Shaping a nanobody for a Streptomyces DsbA family protein

A lone tryptophan, set in a helix among arginines, glutamates and nonpolar side chains, marks a mostly helical patch on our target, a DsbA family protein from Streptomyces. The binder is a 113-residue nanobody. Every structure and outcome here is computed, and none has been checked by experiment.

Target sequence: MSDSTTTRPVVLDVWCELQCPDCRTALDDVRALRARYGDLLEPRLRHFPLEKHRHAYAAAQAAEEAAEQGAGWPYVEAVLASTEELAARGEPFLVETARALGLDAEEFDTALIDGRHFLTVDADQAEGKAIGVTGTPTYVIDGERFDGGKSQEGLRERVEAVVDRLLGRAPSSK

Starting nanobody: QVQLQESGGGLVQPGGSLRLSCAASGTIIRLLDMGWYRQAPGKERELVASITSDGSTNYAESVEGRFTISRDNVKNTLYLQMNSLKPEDTAMYYCRDWWGTSWGQGTQVTVSS

Predicted starting complex, target first:
Amino acid sequence: MSDSTTTRPVVLDVWCELQCPDCRTALDDVRALRARYGDLLEPRLRHFPLEKHRHAYAAAQAAEEAAEQGAGWPYVEAVLASTEELAARGEPFLVETARALGLDAEEFDTALIDGRHFLTVDADQAEGKAIGVTGTPTYVIDGERFDGGKSQEGLRERVEAVVDRLLGRAPSSK
Amino acid sequence: QVQLQESGGGLVQPGGSLRLSCAASGTIIRLLDMGWYRQAPGKERELVASITSDGSTNYAESVEGRFTISRDNVKNTLYLQMNSLKPEDTAMYYCRDWWGTSWGQGTQVTVSS
């Protein structure tokens, strides 16, 4: 009897949108978690553009195009470093960021104009709403949702506790 | 889609040198945090050397001073220069970007007298 399911990496869904400054802090947490757990933890970017942020949908599509060009996370990090520029400039900022990173900016611009990734982003947002995501950043792991709520203090520790449990690691003393 | 192809392994005597290559396609290696990993028979995979997108490097204690990670952004290729090789360096070697979730076939390094 083959058993291919008990050694799979733990998936961490990170619900973000690129006009949200708090999502930059989420990237720092994801890097720390990945450093601790290595290939036992698989982070995935999930799009949750907030309606109050005018350019969040376009930025999510931009992140998908960057991922298709092999640079999704570097692009997300670059945009989140300057959320005020995104807020002020919109799609020109998104394309300029792609060019500065050396991505194919003409294909990038075409993808935004054509709405190439719109359905992917829309499906993510719908799923996020269906599972109770109301803001960003929000982590989801093993069906359990974690958000900043009152503050982001202890959020990484709470995620670590779940990951340790799923991997069969005894937690250290409380 | 990102594809990484390891090469450059082989059989070498203790004290010898090898240069491993990791050719990348579907990505721009300059933008990635990358690492070389190794797995000896019956052991877990371990990180050997890493290089961040801004060029900072880090090494496992067991190889520091003997191995050098580098990349050629024109050729879109990551390298591992391995000097003063020891029998305990015998392993299958893999390259991978920080965000990657799958492993390639790797390249075998065998150090024996």

Residues are numbered sequentially along each chain, without an antibody numbering scheme. Substitutions are always in the nanobody, and each design is built on and compared with the best so far, called the working design. At first that is the starting nanobody, which the prediction cannot place on the target with confidence.

Design 1. G26S+R30G adds a hydroxyl to CDR1 and removes a long, positive side chain. Neither old residue has a known contact. Against the working design, the pair is predicted to leave the nanobody a poorer binder. Its placement stays uncertain, so there are no contacts to explain why.

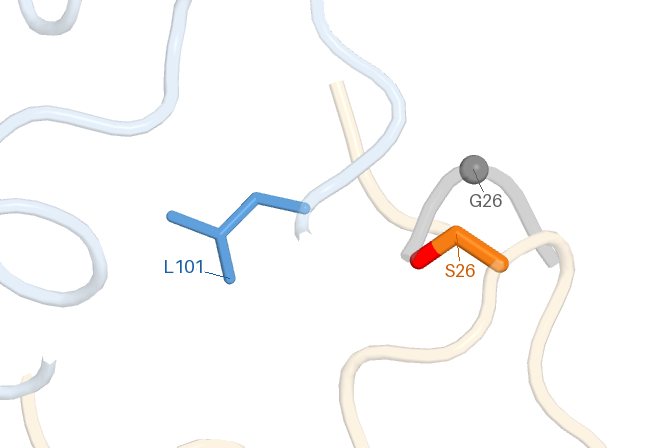
G26S near target L101, with the old binder laid onto the new pose; in close-ups the old side chain is gray, the new one orange and target residues blue. Only one of the repeated predictions is pictured each time, with dashes for its possible hydrogen bonds; the text goes by what most predictions agree on, which may be fewer bonds.

Design 2. W99V swaps a CDR3 tryptophan, with no defined partner so far, for a small branched residue. The mutant should bind less avidly than the working design, by prediction. No reliable pose emerges, though losing a broad aromatic ring may leave less surface to bury.

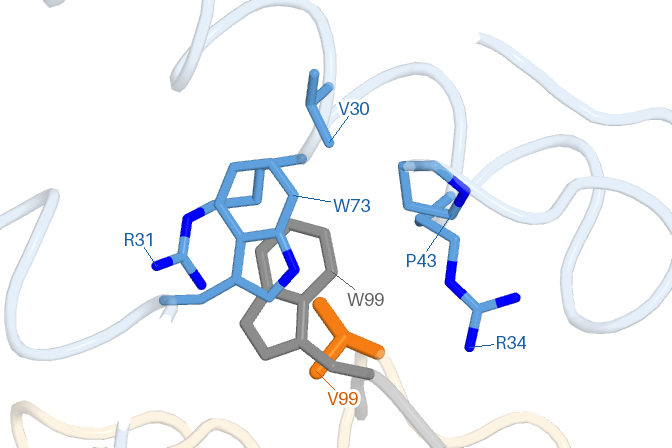
W99V with target V30, R31, R34, P43 and W73.

Design 3. W99V+G100W in effect moves that tryptophan one step along CDR3, replacing a glycine whose contacts are also unknown. The predicted effect on binding is negative. The pose is again unresolved, and a ring next door does not appear to make up for the original.

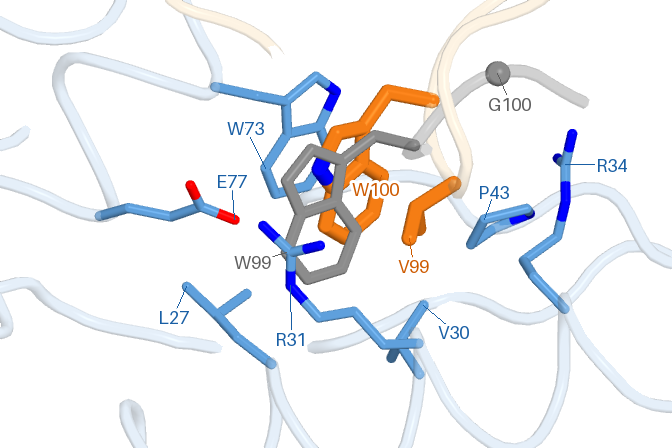
W99V+G100W with target V30, R31, R34, W73 and E77, the old binder laid onto the new pose.

Design 4. D33G removes a negative charge, with no established partner, from the end of CDR1. It is predicted to make a poorer binder. With no trustworthy complex, the lost charge and the added flexibility are both possible causes.

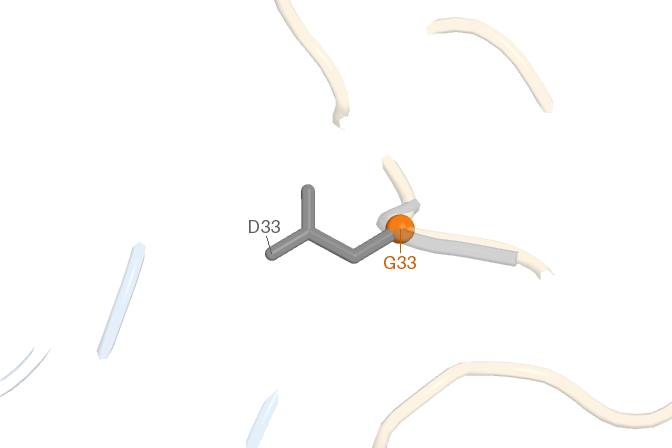
D33G, with the old binder laid onto the new pose and no target residue close enough to draw.

Design 5. L31E puts an acid in place of a CDR1 leucine whose surroundings are still undefined. The mutant is expected to bind less avidly than the working design. It finds no settled position either, so any clash between the charge and the target is conjecture.

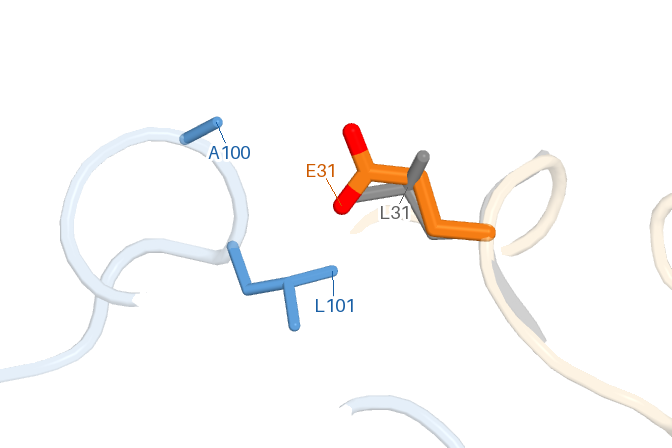
L31E near target A100 and L101, the old binder laid onto the new pose.

Design 6. I28V trims one carbon from a CDR1 isoleucine with no assigned contact. The computed effect on binding is negative. The complex remains too uncertain to offer a reason.

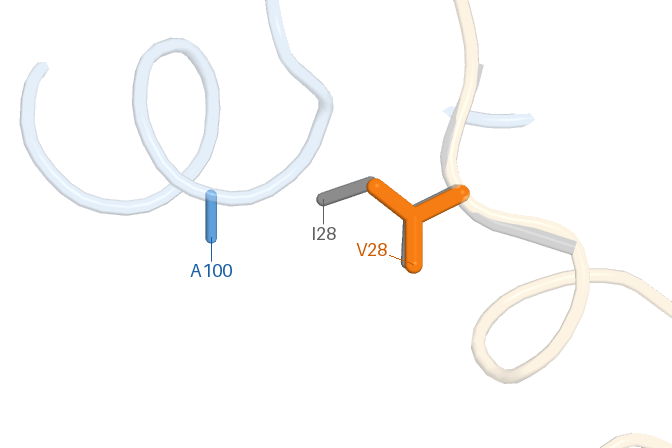
I28V near target A100, the old binder laid onto the new pose.

Design 7. T27S+T101Y shrinks a threonine in CDR1 and turns another in CDR3 into an aromatic residue. Neither has a known partner. The pair is predicted to yield a poorer binder, again without a dependable pose, and the starting nanobody remains the working design.

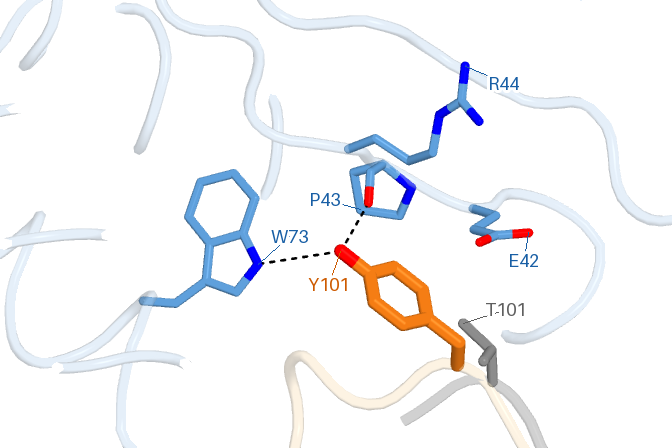
T101Y with target E42, P43, R44 and W73.

Design 8. T27V+W98F exchanges a CDR1 hydroxyl for a methyl group and a CDR3 indole for a smaller phenyl ring, at positions with no defined contacts. The mutant is predicted to bind far more avidly, and becomes the working design. A confident pose appears. F98 rests against target R31, R34 and A35, and its backbone hydrogen-bonds to R34, while V27 makes no consistent contact. The ring plausibly suits the alanine and the nonpolar stems of the arginines, but the two substitutions share the credit.

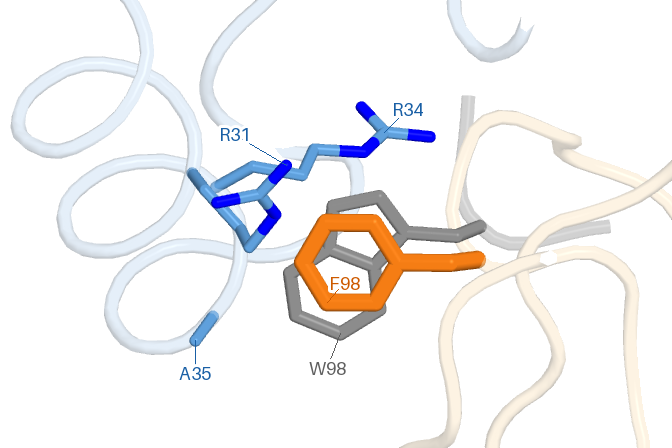
W98F with target R31, R34 and A35.

Design 9. L31A shortens the CDR1 leucine, which now lies against target L101, G102 and L103. The predicted effect on binding is positive, and the substitution is kept. A31 only grazes target A71, P74, L101 and L103, while its neighbor L32 gains a contact with target A71. A smaller residue may let the loop settle more comfortably, even though it touches less itself.

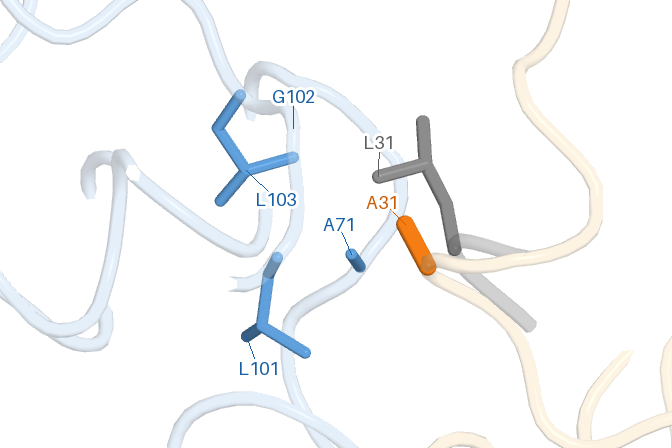
L31A with target A71, L101, G102 and L103.

Design 10. G100H adds a side chain to the CDR3 glycine, whose backbone hydrogen-bonds to target R34. It is predicted to leave the nanobody a far poorer binder. H100 hydrogen-bonds to target R34 and D39, but the pose shifts. In the nanobody framework, R45 gains a salt bridge to target D39 and L47 loses its contact with target A35. The new polar contacts probably cannot repay the cost of making room for a side chain.

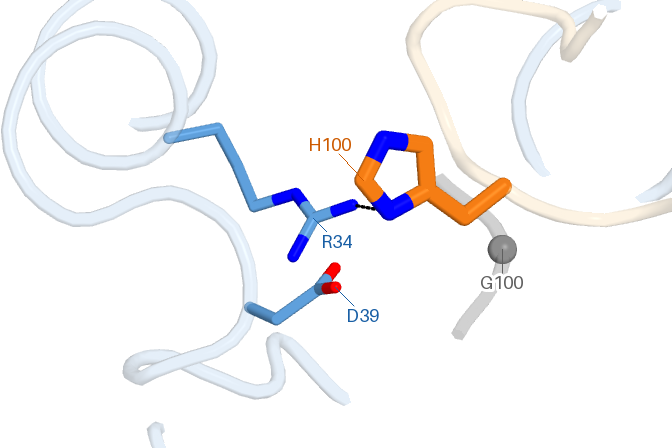
G100H with target R34 and D39.

Design 11. I28N+N58D makes a CDR1 position polar and a CDR2 position acidic. I28 only brushes target G102, and N58 has no regular contact. The mutant should bind more avidly, by prediction, and becomes the working design. N28 hydrogen-bonds to the backbone of target A100, pairs backbone to backbone with target L101, and lies against L101 and G102. D58 still has no regular partner.

The pose shifts as well. Nanobody Q1 hydrogen-bonds to the backbone of target E68, and V2 pairs with the backbone of target Q69 and rests on G70. Nanobody L32, E44 and L47 lose their contacts with target A71, R169 and A35, respectively. The new backbone contacts are a plausible source of the gain, though neither substitution is tested alone.

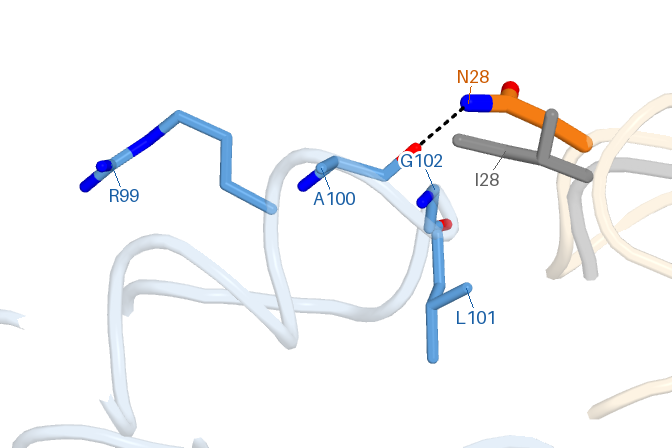
I28N with target R99, A100, L101 and G102, the old binder laid onto the new pose.

Design 12. L32G strips away the CDR1 leucine that sits against target P74. The computed effect on binding is negative. G32 hardly reaches the proline, and the nanobody moves. Its N28 and R30 pick up target G70 and G102, and its T101 meets target E42, but Q1 and V2 lose their hold on target E68 to G70. The leucine probably steadies the pose through its nonpolar contact with the proline ring.

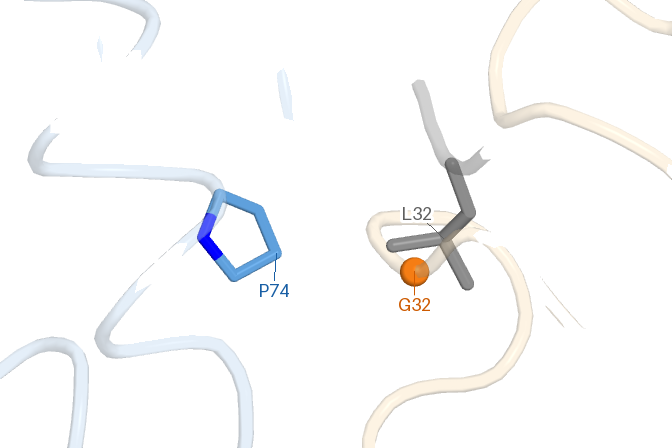
L32G with target P74.

Design 13. D33P+T101S replaces the CDR1 aspartate, which forms a salt bridge with target R31 while sitting near the like charge of target E77, and a CDR3 threonine that skims target R34. The pair is predicted to make a far poorer binder. The pose is no longer reliable. Losing the salt bridge and constraining the backbone with proline are likely causes, but T101S may contribute.

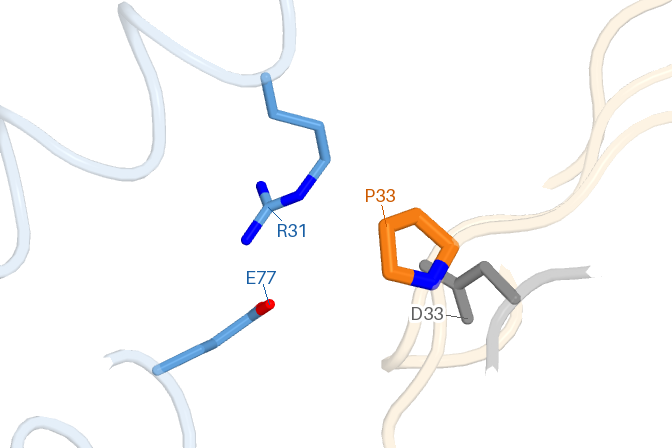
D33P with target R31 and E77.

Design 14. V27I+D33S enlarges the CDR1 valine, now resting on target L103, and removes the aspartate that pairs with target R31. The mutant is expected to bind far less avidly than the working design. I27 keeps the L103 contact, S33 only grazes target E77, and nanobody Q1 loses its hydrogen bond to target E68. Every design that replaces D33 does worse, which suggests that the salt bridge outweighs any repulsion from E77, although V27I is not ruled out here.

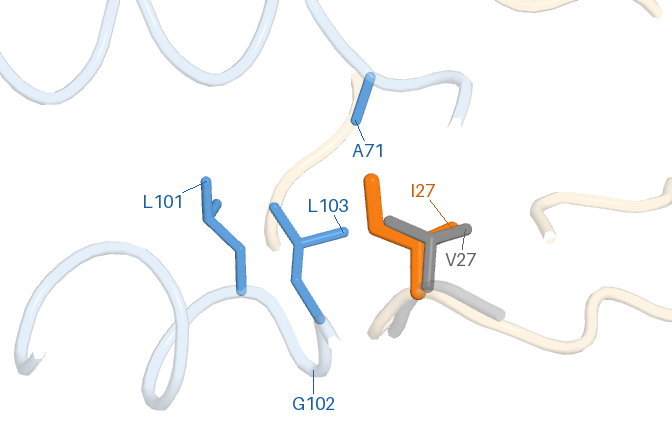
V27I with target A71, L101, G102 and L103.

Design 15. F98L+G100Y changes the CDR3 ring that covers target R31, R34 and A35, along with the glycine bonded to R34. The predicted effect on binding is strongly negative. L98 makes only slight contact with R34. Y100 keeps the backbone hydrogen bond and reaches target G70 and A71, and nanobody R45 pairs with target D39. However, nanobody V27 comes off target L103 and W99 comes off target R34. Both the missing ring and the added bulk could be responsible.

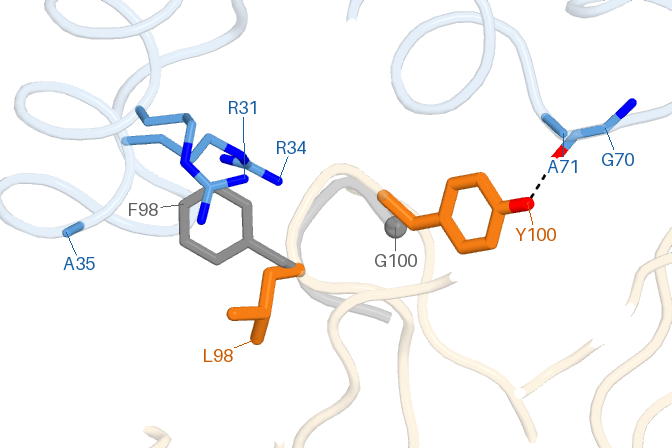
F98L+G100Y with target R31, R34, A35, G70 and A71.

Design 16. V27T+T101L restores threonine in place of the valine on target L103, and puts leucine in place of the threonine that skims target R34. The pair is predicted to leave a far poorer binder. T27 hydrogen-bonds to the backbone of target Q69 and rests on G70, while nanobody L101 meets target E42. V2 loses its backbone pairing with target Q69, and N28 loses its hydrogen bonds to target A100 and L101. The hydroxyl may draw CDR1 out of place, though T101L could also be involved.

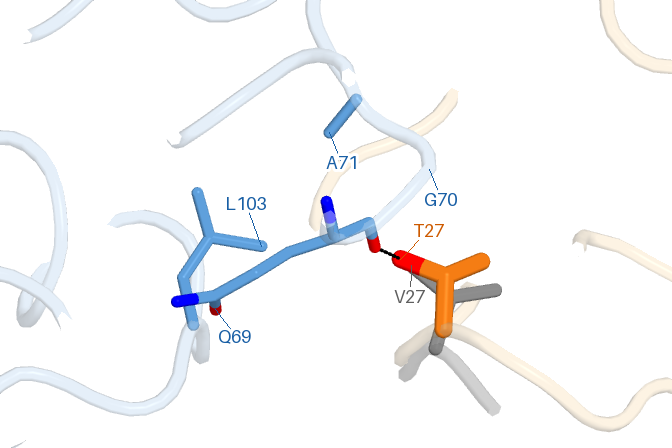
V27T with target Q69, G70, A71 and L103, the old binder laid onto the new pose.

Design 17. G26R+G100F gives large side chains to two glycines, one brushing target G102 and L103, the other bonded through its backbone to target R34. The mutant is expected to bind less avidly than the working design. R26 adds no firm contact, and F100 keeps the backbone bond. As in design 15, nanobody V27 and W99 lose their packing on target L103 and R34, which points toward bulk at position 100 as a shared cause.

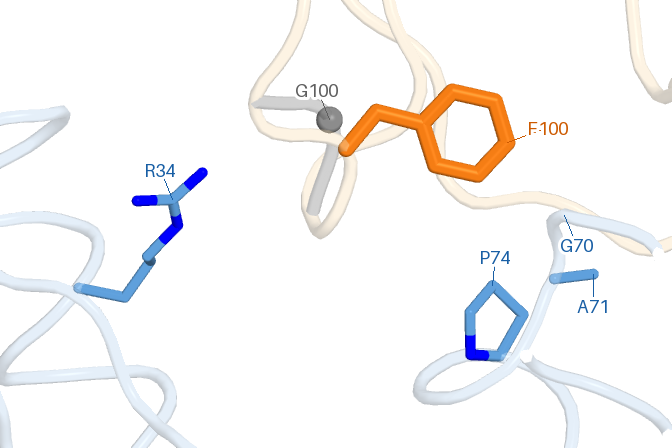
G100F with target R34, G70, A71 and P74.

Design 18. N28W replaces the CDR1 asparagine that hydrogen-bonds to the backbones of target A100 and L101 and lies against L101 and G102. The predicted effect on binding is roughly neutral, and the working design keeps N28. W28 gives up the A100 bond but retains the backbone pairing and the packing. Either the asparagine's side-chain bond matters little, or the larger ring makes up for it.

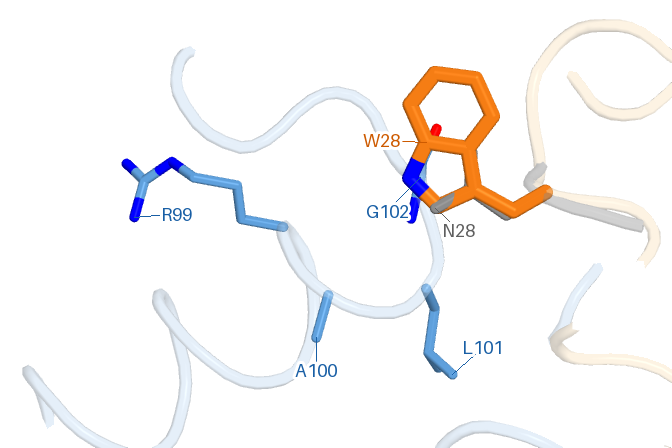
N28W with target R99, A100, L101 and G102.

The best design overall is design 11, which carries T27V+I28N+L31A+N58D+W98F. It has a confidently modelled interface and is predicted to bind far better than the starting nanobody.

Final nanobody: QVQLQESGGGLVQPGGSLRLSCAASGVNIRALDMGWYRQAPGKERELVASITSDGSTDYAESVEGRFTISRDNVKNTLYLQMNSLKPEDTAMYYCRDFWGTSWGQGTQVTVSS

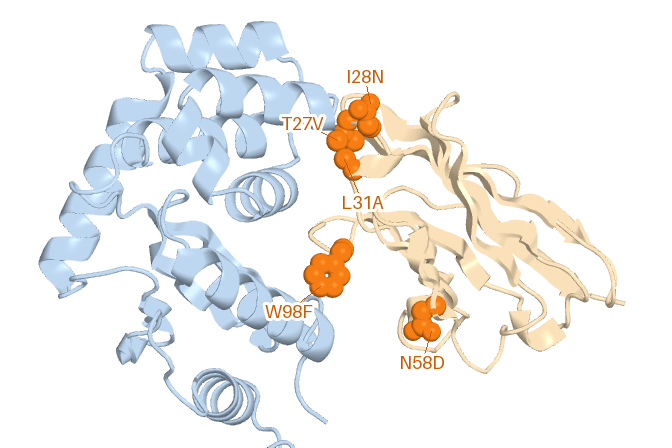
The whole final complex, with the target pale blue, the binder pale orange and the side chains that differ from the start as orange spheres.

So what does this target want? Around the target helix bearing R31 and R34, the predictions favor aromatic residues in CDR3. Nanobody F98 covers target R31, R34 and A35. Nanobody W99 spreads across target L27, V30, R31, R34, P74 and the site's tryptophan, W73, and hydrogen-bonds to E77. Position 100 does best as glycine, with its backbone bonded to target R34. An acid is favored at nanobody position 33, opposite target R31. Nanobody R96 forms another salt bridge, with target D39, despite lying near target R34, but its contribution is untested.

In CDR1, the predictions favor modest nonpolar residues: valine at 27 against target L103, alanine at 31 against target L101, and leucine at 32 against target P74. Position 28 accepts asparagine or tryptophan, both of which pair with the backbone of target L101. The nanobody's Q1 and V2 add hydrogen bonds to the backbone of target E68 and Q69.

The predictions argue against adding a side chain at 100, shrinking W99, and removing the acid at 33 or the leucine at 32. With less certainty, because other substitutions came along, they also disfavor leucine at 98 and a hydroxyl at 27. Above all, they give little reward for a new contact that displaces established ones.